# Reading a minibinder interface on a bacterial YEATS domain

The target was a bacterial YEATS domain-containing protein, possibly just one domain of it. Its binding site was a group of loops and neighbouring strands with aromatic side chains, accessible backbone and an acidic edge.

Target sequence: MNLRLRNAWKYTGDDLWDWRVFLEDDGTGDLDEVEWVEYLLHPTFPQPRRIRKDRDSQFSLSTRGWGVFLIRAFAHTRDGEKIKLQHQLHLSYDPEEGETD

Starting minibinder, 92 residues: QSEEERLRELIRRIGRLIDEAARLFEEWERQGRKSKRIWRAFFRRIAEVLNELWEIAPESVWAQLRGIGHLGGDSDFALSYIERLREIIKSQ

Predicted structure:
Amino acid sequence: MNLRLRNAWKYTGDDLWDWRVFLEDDGTGDLDEVEWVEYLLHPTFPQPRRIRKDRDSQFSLSTRGWGVFLIRAFAHTRDGEKIKLQHQLHLSYDPEEGETD
Amino acid sequence: QSEEERLRELIRRIGRLIDEAARLFEEWERQGRKSKRIWRAFFRRIAEVLNELWEIAPESVWAQLRGIGHLGGDSDFALSYIERLREIIKSQ
Repeated sequence: MNLRLRNAWKYTGDDLWDWRVFLEDDGTGDLDEVEWVEYLLHPTFPQPRRIRKDRDSQFSLSTRGWGVFLIRAFAHTRDGEKIKLQHQLHLSYDPEEGETD
Repeated sequence: QSEEERLRELIRRIGRLIDEAARLFEEWERQGRKSKRIWRAFFRRIAEVLNELWEIAPESVWAQLRGIGHLGGDSDFALSYIERLREIIKSQ
């Protein structure tokens, strides 16, 4: 199965970012095999286990923060498999780099 | 044995990172609290500490750290955060 995580961000000042993480299949259609995603954020976040079921948004999770860390996730497939995914969160102060894949 | 040695090395590394963050905070204060560059380096160092601490700290640590709030805009929170991190690493 060809799945990976990516992130986008927007710096909002005062050392804080709006950011999102989402699932990507690079055109293979494997997103259709995913039923839901659980994201495991840094334990400094409230309720660091976040569940996303919205296929149309690519199971996107949007939140706000200041630190970078290794985002961990599990994609749960319709046939009952649990696929481990990881992504190093990227945030930048450069306003021209925001909103990138 | 080997795991104990790895844990001790990790604790020493976290301690060094905390000390580096404290030095950055002191330099930021010494320069009149104006340098965005030093303040941002301080933030990055704190993030490194929290990521390294994630490997060894129990949930009770995170309950404490969530309650301190975020670091932007208040240097008293920043100093209190450094002091809390030092206490946590001493107890590990």

Binder helix 2 ran from target D15 and Y93, past target W66, to the target's H42, P43 and T44 loop. Below, target residues are always labelled as such, and all others belong to the binder. Each trial mutated the parent, meaning the best design so far. The structures and binding effects, however plausible, were computed rather than measured.

## Helix 2 and the target's H42 loop

Trial 1 was R40E/R44K/R66E. R40 had rested on target Y93, R44 had grazed target L91, and the loop residue R66 had hydrogen-bonded to the backbone of target P43 and F45. The predicted binding verdict was strongly unfavorable. No reliable pose emerged. Glutamate cannot donate arginine's hydrogen bonds, and the two charge reversals may have suited this partly acidic site poorly.

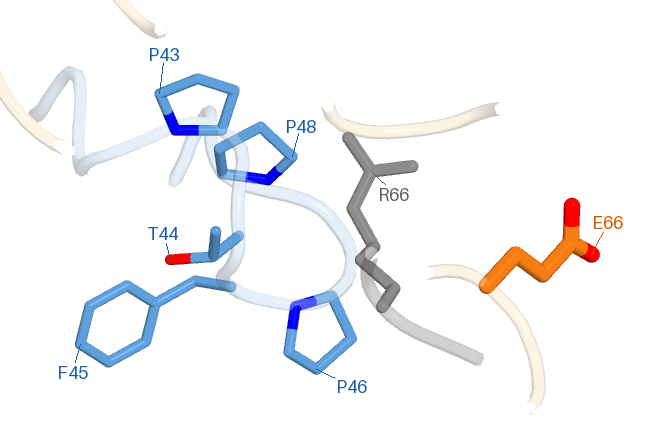
R66E overlaid on the parent's pose near target P43, T44 and F45, with the old side chain gray, the new one orange and target residues blue. In every panel, a dashed line is a polar contact in that particular model; the discussion ignores those that don't recur across predictions.

Trial 2, R40L/F43W/R66N, changed two of those arginines along with F43, which had lain against target D15 and W66. It was expected to lower affinity sharply. L40 still met target Y93, but W43 kept only target W66, and N66 merely brushed target T44. Contacts gained elsewhere apparently did not offset the losses, which included R66's hydrogen bonds.

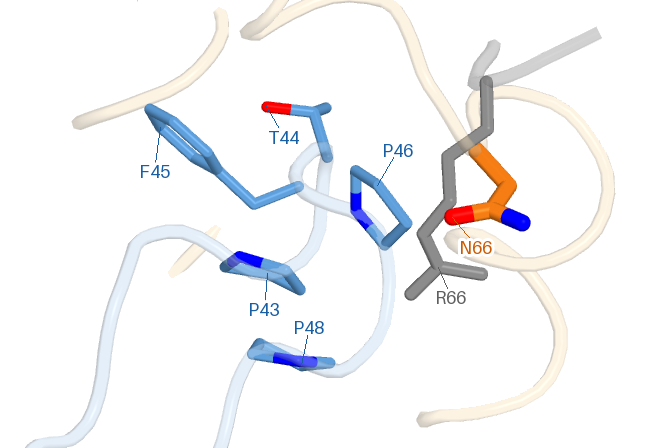
R66N beside target P43, T44 and F45.

Trial 3 introduced I46K/W54M/G72V. I46 had touched target W66, W54 had spanned target L41, H42, P43, F69 and R72, and G72 had skimmed target D14 from a loop. This form performed far worse than the parent in the predictions. It could not be placed confidently, perhaps because a broad ring was removed while a charge entered a hydrophobic contact.

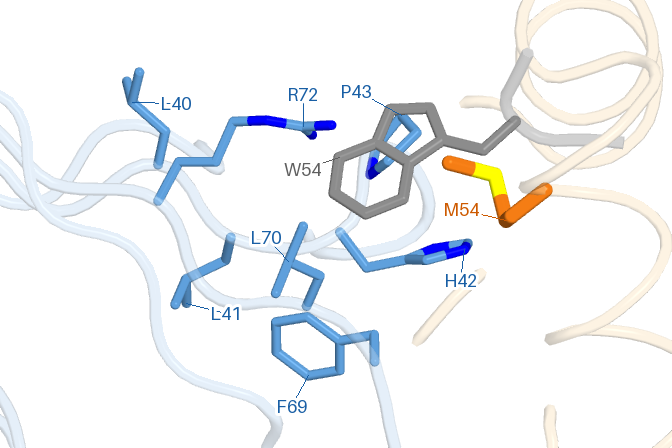
W54M among target L41, H42, P43, F69 and R72.

Trial 4, W62F/R66G/G72N, combined two loop mutations with one in helix 3, where W62 had covered target H42, P43 and T44. The modelled interface became much weaker. F62 kept those contacts and N72 bonded to the backbone of target D14, but G66 held nothing steadily, and the binder shifted. Losing R66 as an anchor was one plausible cause.

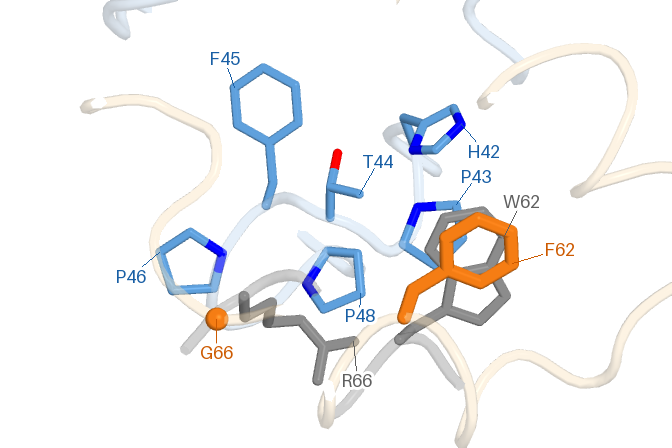
W62F and R66G along target H42 through P46.

Trial 5, R40M/F43N/R66K, revisited the contacts with target Y93, D15, W66 and the P43 region. Predicted binding was reduced. The pose moved, N43 lacked the contact with target D15, and K66 made only glancing contacts. Positive charge alone seemed unable to reproduce arginine's hydrogen-bonding geometry.

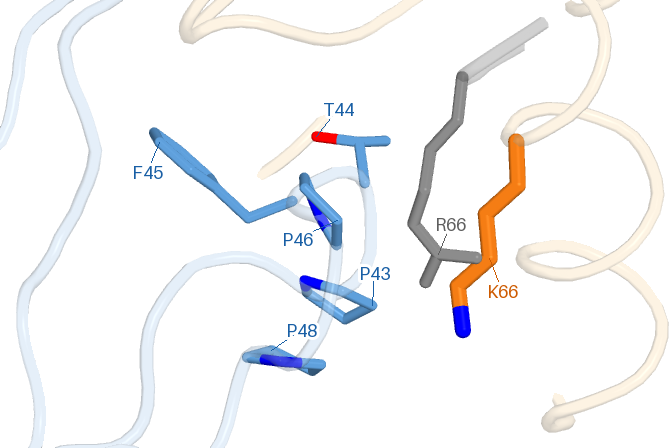
R66K next to target P43, T44 and F45.

Trial 6, R44W/W54I/W62H, replaced the arginine near target L91 and both tryptophans on target H42 and P43. The computed verdict on binding was heavily unfavorable. There was no dependable pose to inspect, though shrinking both side chains probably left that target loop poorly covered.

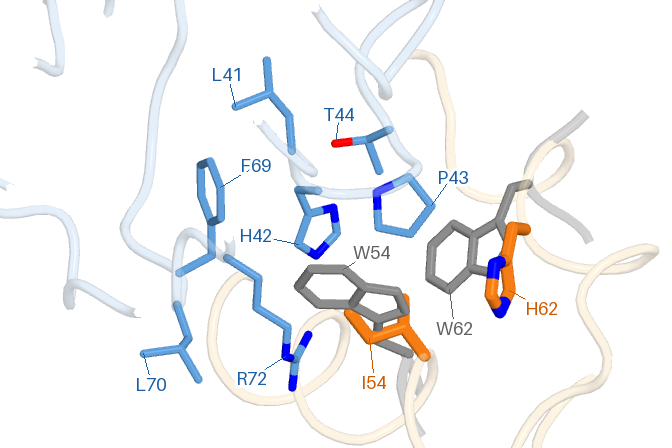
W54I and W62H around target H42, P43 and F69.

## Around target W66 and D15

Trial 7 was R40K/A47K/L50Y. R40 had met target Y93, and A47 had sat lightly against target W66, G67 and V68. L50 had contacted target T44 and W66 while its backbone bonded to target H42. The mutations were expected to cost a great deal of affinity. No convincing complex formed, possibly because two larger side chains crowded the centre of the interface.

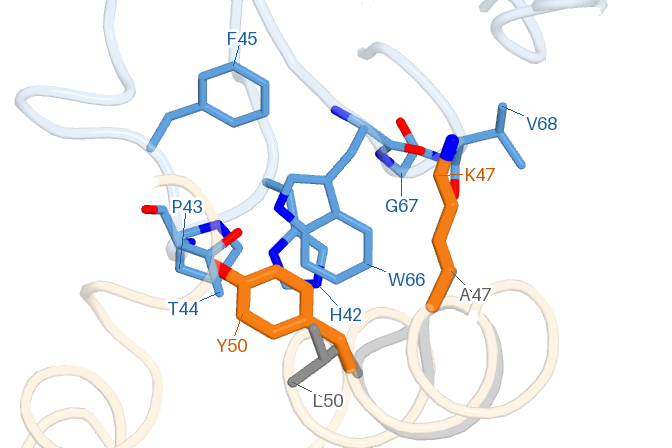
L50Y and A47K overlaid on the parent's pose near target H42, T44, W66 and V68.

Trial 8 brought F43R/L71F/G72N. F43 had bridged target D15 and W66, while L71 and G72 had grazed target W66 and D14, respectively. This form outperformed the parent in predicted binding, and all three mutations were carried forward. R43 kept both contacts and bonded to the backbone of target D15, F71 settled against target W66, and R40 gained a hydrogen bond to target Y93. Arginine may have fitted because it can lie along a ring while donating hydrogen bonds, although its contribution was not isolated.

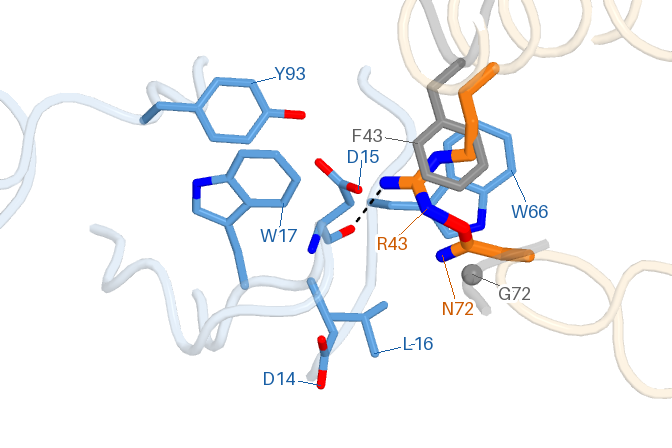
F43R and G72N near target D14, D15, L16 and W66.

Trial 9 tested R40L/W54H/N72T. In the new parent, R40 had a salt bridge to target D15 as well as its bond to target Y93. W54 retained its broad patch, and N72 brushed target L16 and W66. The interface was predicted to become far weaker. No pose was trustworthy, perhaps because both ends of helix 2's binding face were disturbed together.

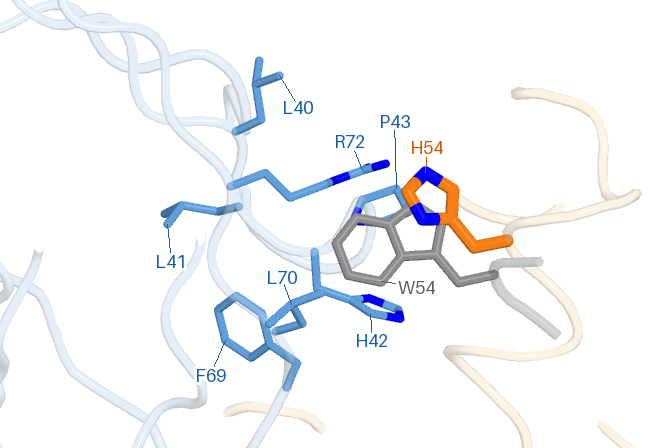
W54H facing target L41, H42, P43, F69 and R72.

Trial 10, R43K/W54Y/W62V, altered the arginine on target D15 and W66 and the tryptophans on target H42 and P43. Computed binding fell steeply. The binder's placement was uncertain, but smaller side chains at 54 and 62 presumably offered too little surface.

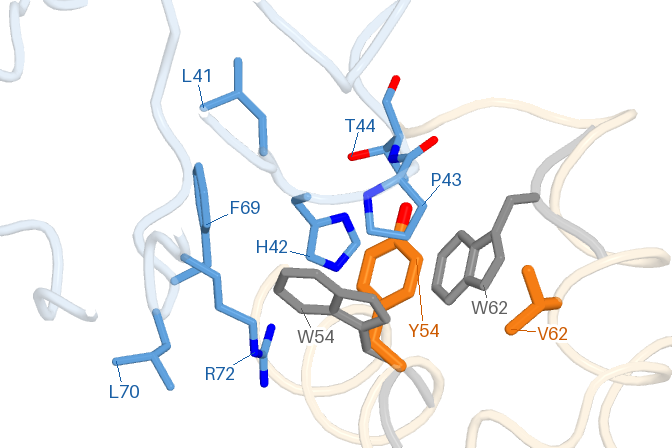
W54Y and W62V overlaid on the parent's pose by target H42, P43 and F69.

Trial 11 was L50Y/R66L/Y81D. All three original residues had touched target T44, Y81 only faintly from helix 4, and R66 had bonded to the backbone of target P43. The predicted binding verdict was unfavorable. Y50 added packing against target H42, but L66 met target P43 without a hydrogen bond, and D81 made no lasting contact. The lost bond may have outweighed the extra packing.

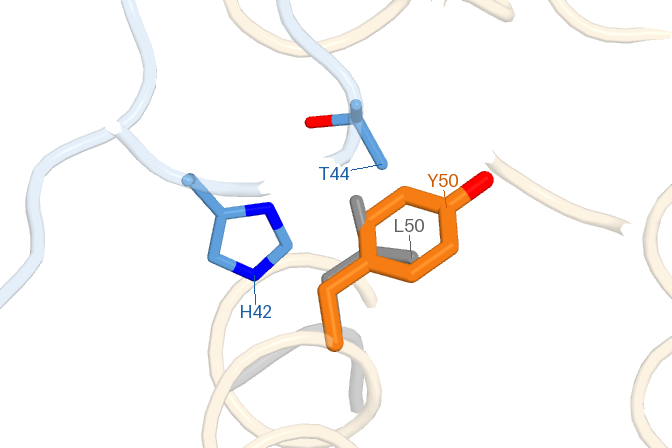
L50Y beside target H42 and T44.

Trial 12, R43V/I46L/L50M, changed a helix 2 stripe that had faced target D15, W66 and T44. It was expected to lower affinity. L46 and M50 preserved their predecessors' contacts, whereas V43 lost target D15 and R40 lost its bond to target Y93. This suggested that hydrophobic contact alone was insufficient at 43.

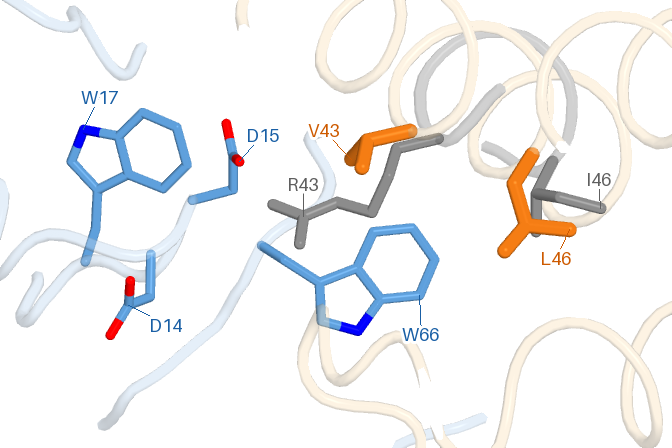
R43V and I46L near target D15 and W66.

Trial 13 introduced L17E/A47N/H70V. Only A47 had reached the target, just grazing target W66. In the predictions this form bound better than the parent, and it became the new one. N47 lay against target W66 and G67 and hydrogen-bonded to the backbone of target V68. E17 in helix 1 had no steady contact and V70 only brushed target W66, so the likeliest contributor was N47, a compact amide meeting accessible backbone.

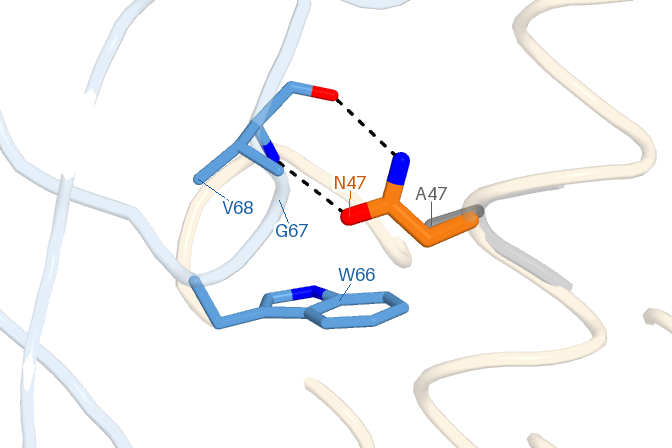
A47N against target W66, G67 and V68.

## The target's P43 patch and the binder's loop

Trial 14 was R45K/W62F/G69D. W62 had covered target H42, P43 and T44, while R45 and G69 had no steady partners on the target. The modelled interface became stronger, and the set was kept. F62 held target H42 and P43, and D69 lay loosely near target R64 and its neighbours. F71 left target W66, but I68 gained a backbone hydrogen bond to it, E59 reached target P43, and R43 formed a salt bridge with target D15. The gain may have come from this wider adjustment. W62F had also appeared in trial 4, so its value could not be separated from its companions.

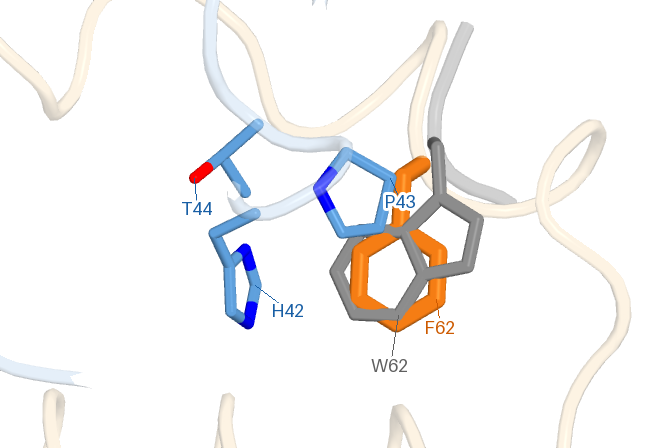
W62F beside target H42, P43 and T44.

Trial 15, N47R/W54V/D69R, replaced the amide bonded to target V68, the ring spanning target P43 and F69, and the aspartate near target R64. Predicted binding was greatly reduced. No reliable complex was found. Valine probably could not fill the tryptophan's place, and the arginines may have added crowding or repulsion.

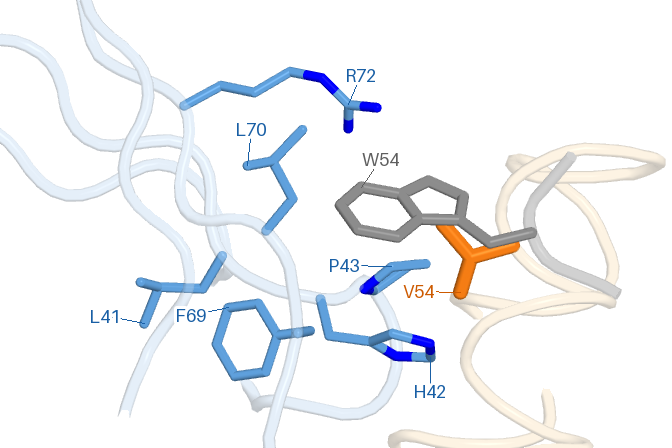
W54V overlaid on the parent's pose among target H42, P43, F69 and R72.

Trial 16, W39Y/R66M/N72D, changed residues that by then only skimmed target D15, T44 and D14, respectively. The computed binding verdict was unfavorable. Y39 and M66 remained marginal, D72 had no steady contact, and W54 lost target R72. These small changes did not clearly explain the result, though another negative charge near target D14 may have hurt.

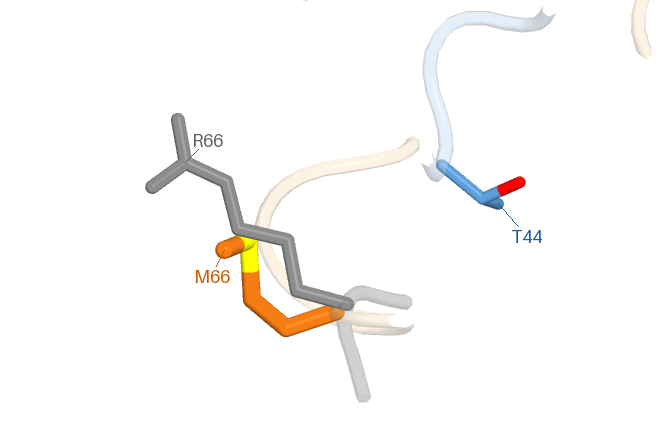
R66M next to target T44.

Trial 17 was R12E/W54Y/N72G. R12 in helix 1 had no regular target contact, N72 had grazed target D14, and W54 had covered its usual patch. The mutations were expected to lower affinity substantially. Y54 reached target H42 and P43 but not target L41, F69 or R72, and I68 came away from target W66. With both other mutations peripheral, tyrosine's smaller ring was the most likely cause.

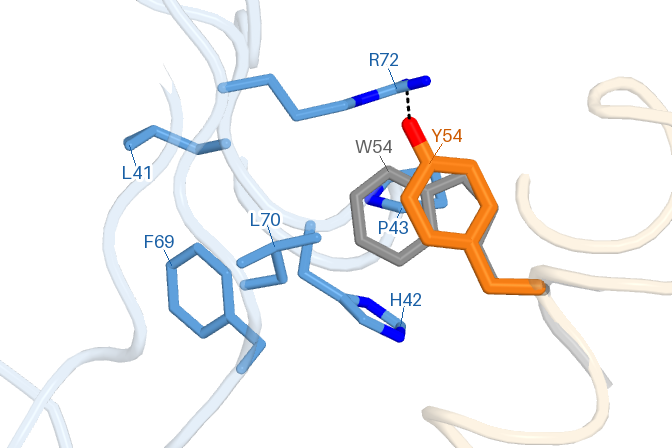
W54Y among target L41, H42, P43, F69 and R72.

## The interface as a whole

The best design came from trial 14 and was predicted to bind far better than the start. It carried L17E/F43R/R45K/A47N/W62F/G69D/H70V/L71F/G72N.

Final sequence: QSEEERLRELIRRIGREIDEAARLFEEWERQGRKSKRIWRAFRRKINEVLNELWEIAPESVFAQLRGIDVFNGDSDFALSYIERLREIIKSQ

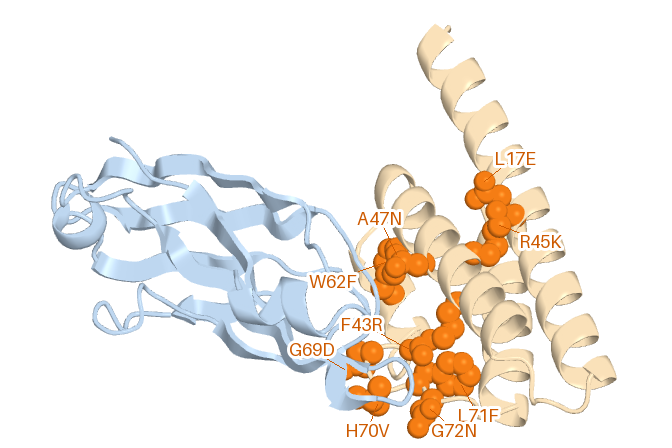
The final complex, with the target pale blue, the binder pale orange and side chains that differ from the start as orange spheres.

The predictions favored broad hydrophobic cover around the target's H42 loop: tryptophan at 54, an aromatic ring at 62 and leucine at 50, with I68 bridging target T44 and W66. They also favored compact amides at 47 and 51, bonded to the backbone of target V68. At the acidic edge, they favored arginines at 40 and 43, which paired with target D15 while resting on target Y93 and W66, respectively.

Because mutations always came in groups, these single-position preferences remained inferences. The clearest thing to avoid was a smaller side chain at 54, which accompanied a large predicted loss every time. The predictions also went against every set that replaced R40, R43, L50 or R66, or put a long, positively charged side chain at 47.